Shaping a nanobody against a DUF6314 family protein

The surface this nanobody covers is made mostly of strands, with nonpolar patches bordered by polar and charged loops. It belongs to a DUF6314 family protein from Bacteroidota, possibly just one domain of it. All structures and binding effects here come from computation, not experiment.

Target: MNRDSKEIFESLKGEWAFERKIYNVTTKTTVLASGNASFTLISEAPNCLDYVEIGLITLQENLRNINFSKKYIYKLFEDQIEIVLNDGVTKGELFQVLLPSEEENLFHGTEHICRLDTHNGRYYFKDNSSFKTEFSVIGPNTNMKITSVYTRHKMNLN

Starting nanobody: QVQLVESVGGLVQPGDSLRLSCAASGPNFNDYVFAWFRQVPGKEREFVSHILFLDFTYYADSVEGRFTISRDSAKRTVYLQMNTLAPEDTAAYYCAAVLFLPLKGTRPEDYDSWGQGTLVTVSS

Backbone model:
Amino acid sequence: MNRDSKEIFESLKGEWAFERKIYNVTTKTTVLASGNASFTLISEAPNCLDYVEIGLITLQENLRNINFSKKYIYKLFEDQIEIVLNDGVTKGELFQVLLPSEEENLFHGTEHICRLDTHNGRYYFKDNSSFKTEFSVIGPNTNMKITSVYTRHKMNLN
Amino acid sequence: QVQLVESVGGLVQPGDSLRLSCAASGPNFNDYVFAWFRQVPGKEREFVSHILFLDFTYYADSVEGRFTISRDSAKRTVYLQMNTLAPEDTAAYYCAAVLFLPLKGTRPEDYDSWGQGTLVTVSS
Repeated sequence: MNRDSKEIFESLKGEWAFERKIYNVTTKTTVLASGNASFTLISEAPNCLDYVEIGLITLQENLRNINFSKKYIYKLFEDQIEIVLNDGVTKGELFQVLLPSEEENLFHGTEHICRLDTHNGRYYFKDNSSFKTEFSVIGPNTNMKITSVYTRHKMNLN
Repeated sequence: QVQLVESVGGLVQPGDSLRLSCAASGPNFNDYVFAWFRQVPGKEREFVSHILFLDFTYYADSVEGRFTISRDSAKRTVYLQMNTLAPEDTAAYYCAAVLFLPLKGTRPEDYDSWGQGTLVTVSS
């Protein structure tokens, strides 16, 4: 059996760097992004982690940077990880529930429908220092694949 | 070529909320970066917020936590929800747009299309 959800939830705490590839299947174009993400314990809600990412989209040849951010809440509920949207007009809506699979260290995110777009996710929790996510977003005007690779920042000893 | 028309702003009291909308006409709504800028007379336009594909967002430090940008592609409309308004939020607010590719940055000169602006006044 894979690492259980409680073990994974505890291992997520802290600071992470990410590298992201956003591929538009229709136009066959790729956008690269990178940034930092944090999972911070919420003191009044010990089974919740506040996820905040801040990143940059960098165009290869011109060093231009476009900032972005995203927020979620990761909840440990009944031995499963639930991810809740934590920004914008959809704040508070359930985004995904991470369900274990037969494949080692792989979790499937439950399907999420936002207006006409369907979101599907795969979460690979390799070890305590790295994890990967793969999203597919498909709708009438959207066909994108998003891969993110997270690596833990070394602990700050100060 | 997207055309942008902002809603009517308003006069409000400190602590009030106000929602601005920006109607965007033209093709490829989902391919655009939309932004809000604001301008106090005598100063340069200031970045407030932008929204990218998949609703990735970014906010100026001065509005983070109080303002929310959003969009509705079915209605072809961009919104700015402004909460906990203060006198320093008094400005002309502008909707702006540029196609995501090629993306250039967050400065006013990086946006190709602009609304005519709408005044928001927060009484002192």

Numbering runs sequentially along each chain, without an antibody scheme. At the start, the binder's CDR2 loop lies along target residues Ile66 to Lys70 and reaches Ile22 and Met144, while CDR3 meets target Val31, Ile57 and Ile66. Every substitution is in the binder, and each mutant is built on and compared with the running best.

What does L99P + T106E do in CDR3?

Prediction: The mutant ranks better and becomes the running best. Binder Thr106 only grazes target Ile66, whereas Glu106 lies against target Asn67 and hydrogen bonds to both its side chain and its backbone. A longer side chain that accepts hydrogen bonds plausibly suits this polar spot. Position 99 has no lasting target contact before or after, though proline could contribute by stiffening the loop.

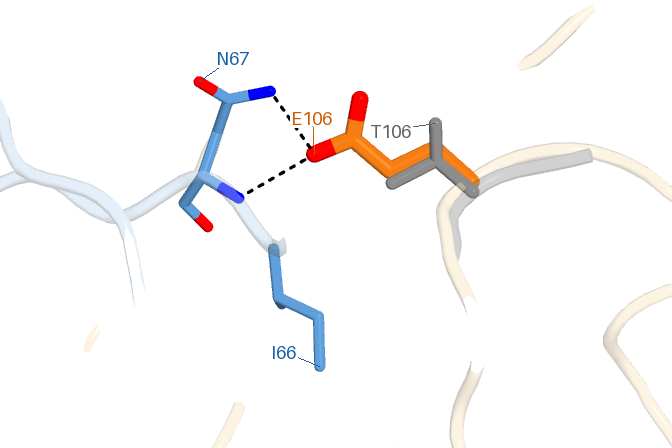
T106E beside target Ile66 and Asn67, with the old side chain gray, the new one orange and the target's residues blue. Here and below, any dashes link polar atoms that lie close in one sampled model; the description keeps to bonds found in a majority of the models.

How does L52I + P102K + K104L compare, with one substitution in CDR2 and two in CDR3?

Prediction: It is predicted to improve binding, and all three are kept. Binder position 52 trades packing on target Ile66 for light contact with Ile57 and Phe68. Lys102 brushes target Arg64, which the proline did not. Leu104 rests against that arginine, which Lys104 only skimmed, and the binder's Leu101 backbone gains a hydrogen bond to it. Removing a positive charge at 104 may help, but another arrives at 102, and the effects cannot be separated.

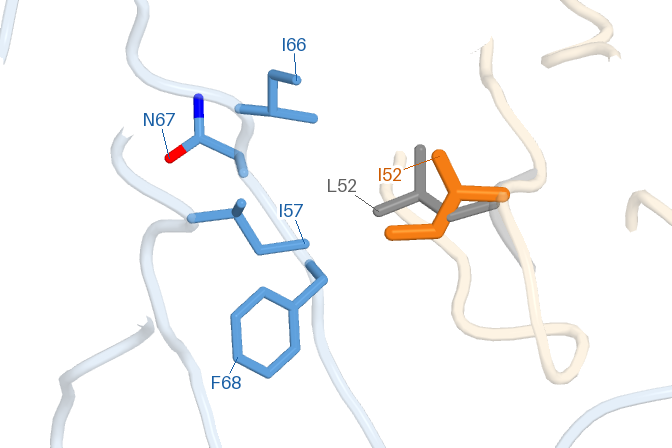
L52I with target Ile57, Ile66, Asn67 and Phe68.

What happens with V98A, near the start of CDR3?

Prediction: The calculation favors it, making this the running best. Neither valine nor alanine holds a contact with the target, so the effect is presumably indirect, perhaps letting the loop settle differently. Binder Asp55 gains a salt bridge to target Arg115, and the backbones of binder Phe100 and Leu104 bond to target Arg64 and Asn65, respectively. In exchange, the Leu101 bond and Leu104 packing at Arg64 go, as does Phe100's packing on target Leu59.

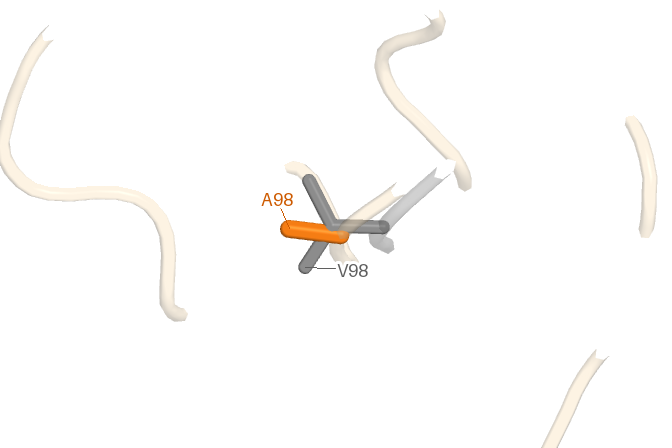
V98A, with no target residue close enough to be drawn.

What follows from D55S + L103I, one in each loop?

Prediction: The pair is predicted to destabilize the complex greatly. Binder Ser55 hydrogen bonds to target Lys70 but lacks the charge for a salt bridge with Arg115, which pairs with framework Asp72 instead. Ile103 still packs on target Ile66 but loses Leu103's backbone bond to Arg64, possibly because branching near the backbone alters the loop. Either substitution could be responsible.

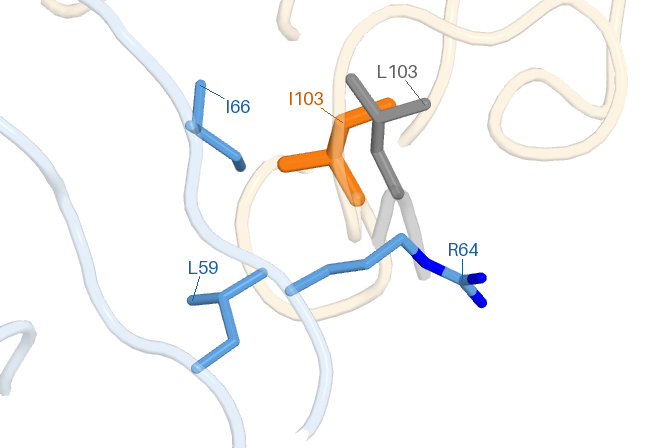
L103I with target Leu59, Arg64 and Ile66.

Where does N30P + F56M + Y58N, spanning CDR1 and CDR2, leave the design?

Prediction: It ranks far worse. In the running best, binder Asn30 grazes target Asn141, Phe56 lies on Phe68 and Lys70, and Tyr58 covers Asn67 and Phe68. Removing both rings around target Phe68 may be costly, but the mutant cannot be placed reliably, so its contacts are unknown.

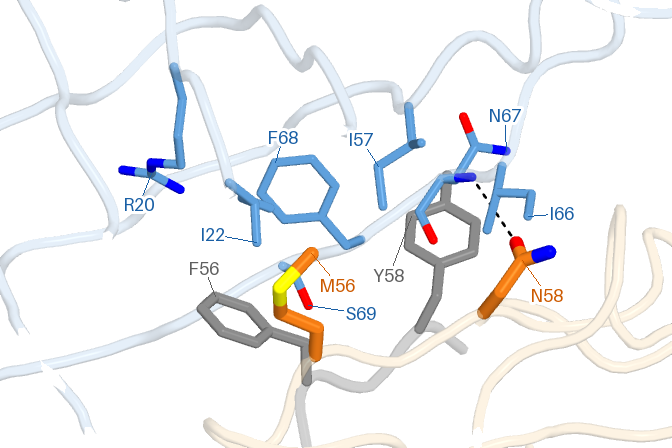
F56M and Y58N near target Asn67, Phe68 and Ser69.

And what of F53L + F56M + L103A?

Prediction: This mutant is strongly disfavored. Binder Phe53 spans target Ile22, Ile57 and Met144, while Leu53 keeps only Ile22. Met56 retains target Phe68 but not Lys70. Ala103 has only faint contacts where leucine packed on target Ile66, and several CDR3 hydrogen bonds vanish. Neighbors pick up some packing, but the smaller side chains seem to leave the nonpolar surface poorly covered.

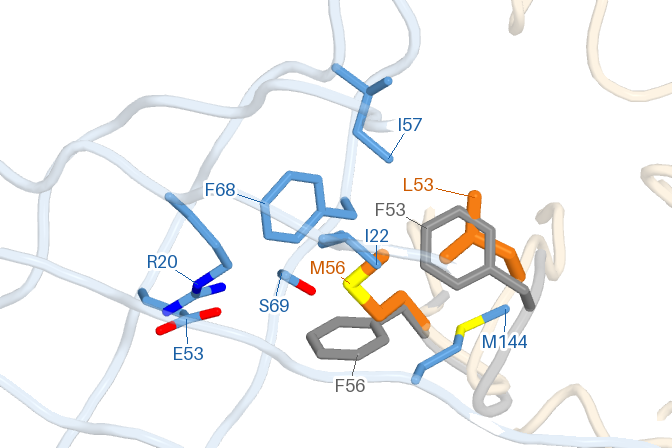
F53L and F56M near target Ile22, Ile57, Phe68 and Met144.

How do the polar side chains of I52S + L54N + F100S fare?

Prediction: Binding is predicted to be severely impaired. Beforehand, binder Ile52 lightly meets target Ile57, Ile66 and Phe68, Leu54 sits on Met144, and Phe100 covers Val31, Ile57 and Arg64. Polar groups are probably poor partners for this largely oily surface, though no trustworthy model of the complex emerges to show it.

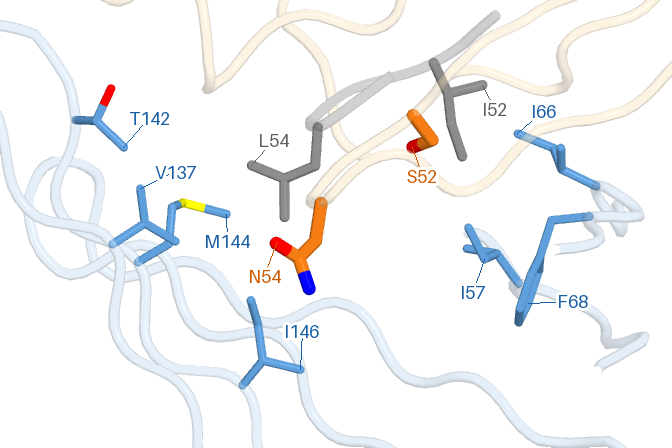
L54N and I52S near target Ile57, Ile66, Phe68 and Met144.

What about adding rings in both loops with L54F + L101Y?

Prediction: The mutant ranks much worse. Binder position 54 leaves target Met144 for His119, Val137 and Ile146, and its backbone bonds to Lys70. Position 101 shifts its slight contact from target Arg64 to Asn24, Thr27 and Thr29. Meanwhile binder Phe53 leaves Ile57, Asp55 loses its salt bridge, and Phe100 loses its hydrogen bond. The extra bulk may gain local contacts by displacing more useful ones.

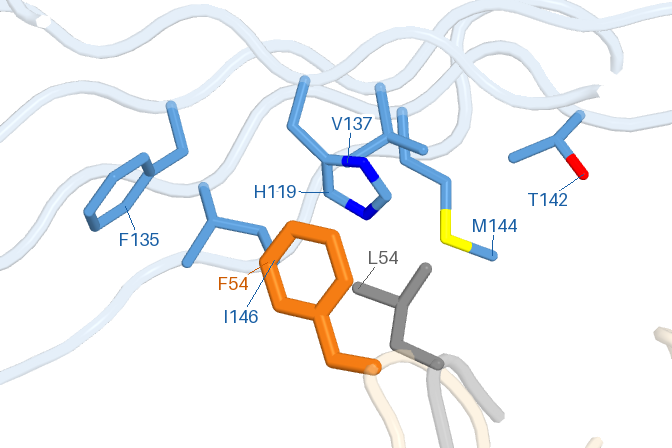
L54F with target His119, Val137, Met144 and Ile146.

What is the effect of I52V + F56V in CDR2?

Prediction: A large destabilization is expected. Binder Val52 no longer reaches target Phe68, and Val56 keeps Phe68 but loses Lys70. Despite some new CDR3 packing, binder Phe53 slips off target Ile57 and Leu104 loses its backbone bond to Asn65. Shortening both side chains may leave CDR2 underfilled.

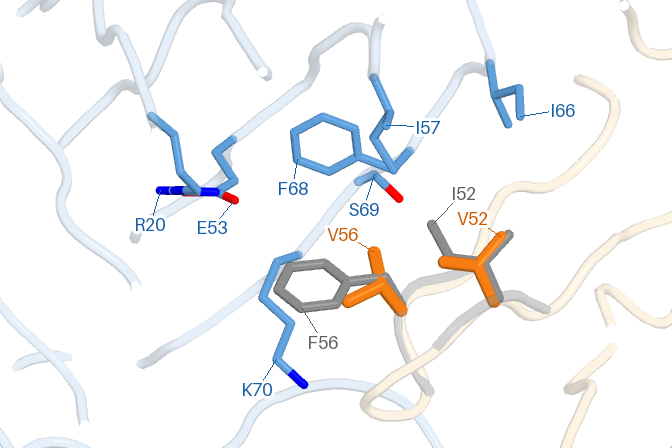
F56V and I52V near target Ile57, Ile66, Phe68 and Lys70.

How does the calculation treat F100L + L104K in CDR3?

Prediction: It is disfavored. Binder Leu100 merely brushes target Val31, Leu59 and Ile66, without the ring's firm packing or the backbone bond to Arg64. Lys104 gives up the backbone bond to target Asn65 and lies against Arg64, bringing like charges together. Binder Phe53 also loses target Ile57. Looser packing and repulsion could both contribute.

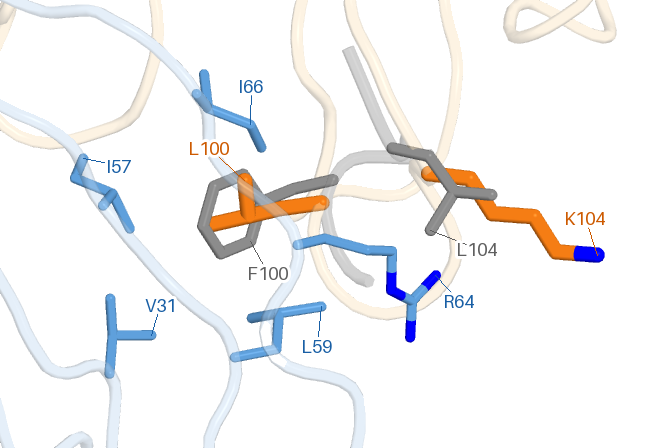
F100L and L104K near target Val31, Ile57, Arg64 and Ile66.

What comes of F56L + Y58D in CDR2?

Prediction: The pair is predicted to impair binding sharply. Binder Leu56 holds target Phe68 but not Lys70, and Asp58 holds Asn67 but not Phe68. Backbone hydrogen bonds also go, from binder Thr57 to target Ser69 and from binder Phe100 and Leu103 to Arg64. A short, charged aspartate seems ill suited to covering an aromatic ring.

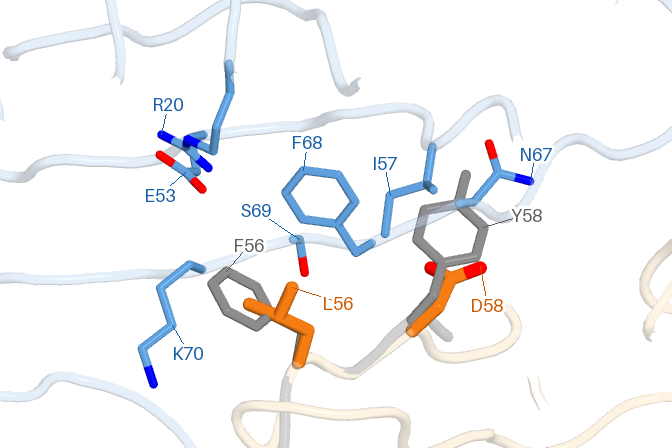
F56L and Y58D near target Asn67, Phe68, Ser69 and Lys70.

And F56L by itself?

Prediction: It ranks about the same, and the running best is retained. Binder Leu56 again keeps target Phe68 and loses Lys70, so neither the ring at 56 nor that lysine contact appears essential. This points to Y58D, alone or in combination, as the cause of the previous drop. It also cautions against blaming the lost Lys70 contact in the methionine and valine mutants.

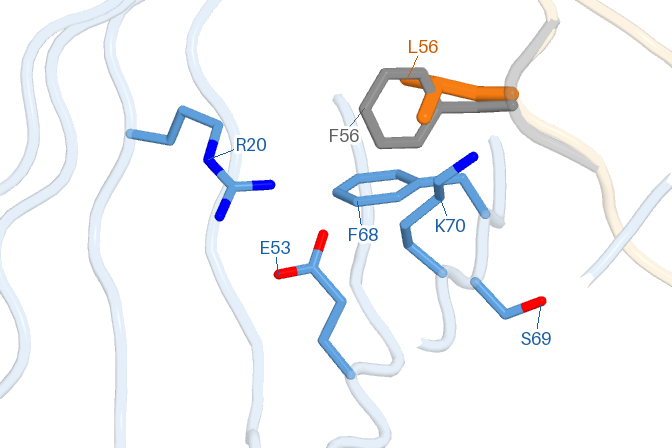
F56L with target Phe68, Ser69 and Lys70.

What does L103Q do in CDR3?

Prediction: This single substitution is predicted to destabilize the complex markedly. Binder Gln103 only skims target Asn62 and Arg64, losing leucine's packing on Ile66 and backbone bond to Arg64. Binder Phe100 and Leu104 lose their backbone bonds too. New contacts, including a salt bridge from binder Asp110 to Arg64, do not compensate, and binder Arg107 comes near that same positive charge. Leucine probably anchors the loop, with shape mattering too, given the isoleucine mutant.

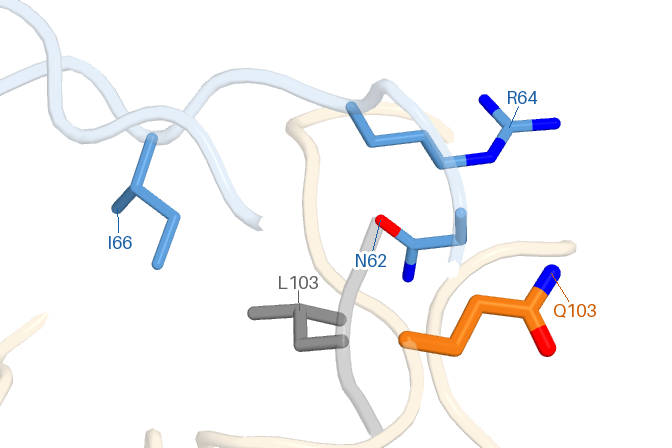
L103Q with target Asn62, Arg64 and Ile66.

How does F53T + F56Y + F100G rank?

Prediction: It ranks far worse. The substitutions strip away the binder rings at 53 and 100, which both pack on target Ile57, and add a hydroxyl to the ring facing target Phe68. The missing nonpolar bulk is a likely cause, but the modelled placement is too uncertain to assign new contacts.

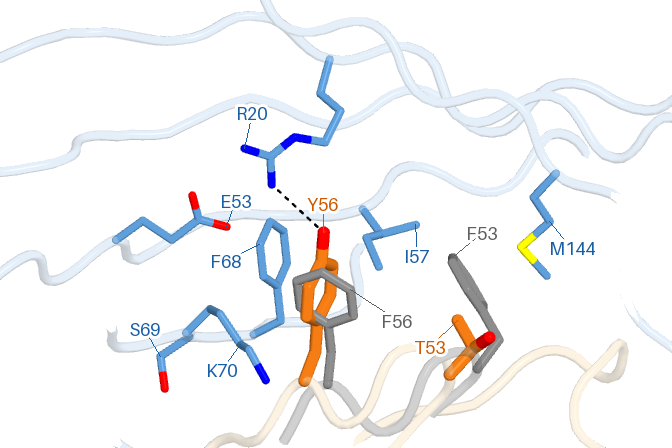
F56Y and F53T near target Ile57, Phe68, Lys70 and Met144.

What happens with F100S alone?

Prediction: The calculation strongly disfavors it. Binder Ser100 just grazes target Leu59, abandoning Val31, Ile57 and Arg64. Binder Leu103, Leu104 and Glu106 each lose a hydrogen bond, suggesting that the ring supports the whole CDR3 arrangement. This substitution could by itself explain the earlier triple mutant containing it.

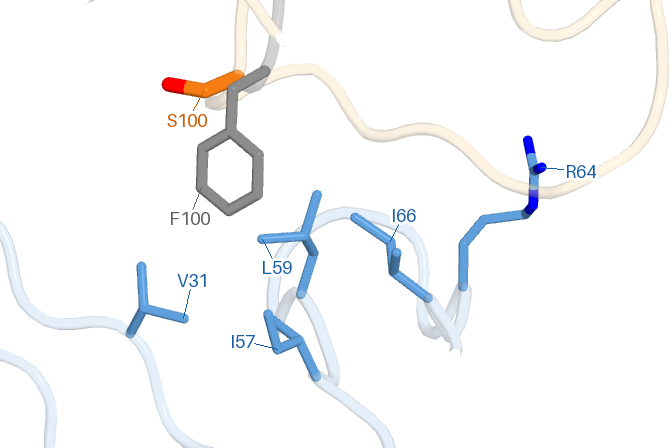
F100S with target Val31, Ile57, Leu59, Arg64 and Ile66.

The best design overall carries L52I + V98A + L99P + P102K + K104L + T106E. It ranks far better than the start, and its interface is predicted with confidence.

Final nanobody: QVQLVESVGGLVQPGDSLRLSCAASGPNFNDYVFAWFRQVPGKEREFVSHIIFLDFTYYADSVEGRFTISRDSAKRTVYLQMNTLAPEDTAAYYCAAAPFLKLLGERPEDYDSWGQGTLVTVSS

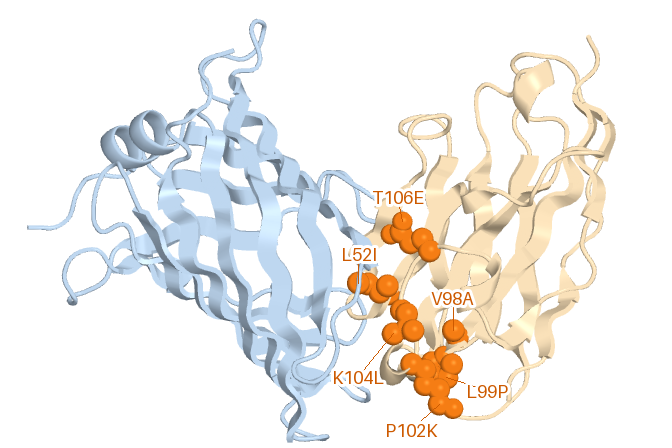
The whole final complex, target pale blue and binder pale orange, with side chains that differ from the start as orange spheres.

What does this target want from a binder? The predictions favor large nonpolar side chains on its hydrophobic patches. Single substitutions make the clearest case for binder Phe100 over target Val31 and Ile57, and binder Leu103 on target Ile66. Combined substitutions suggest keeping binder Phe53 and Leu54 near target Met144, and binder Tyr58 over target Asn67 and Phe68. Position 56 accepts phenylalanine or leucine.

Around that packing, the predictions favor binder Glu106 bonding to target Asn67, binder Asp55 opposite target Arg115, and backbone hydrogen bonds along target Arg64 to Ser69, apparently helped by a small alanine at binder position 98. They disfavor polar residues at 100 and 103 and, less certainly, aspartate at 58, a smaller side chain at 53, added rings at 54 and 101, and any new contact that disturbs this backbone network.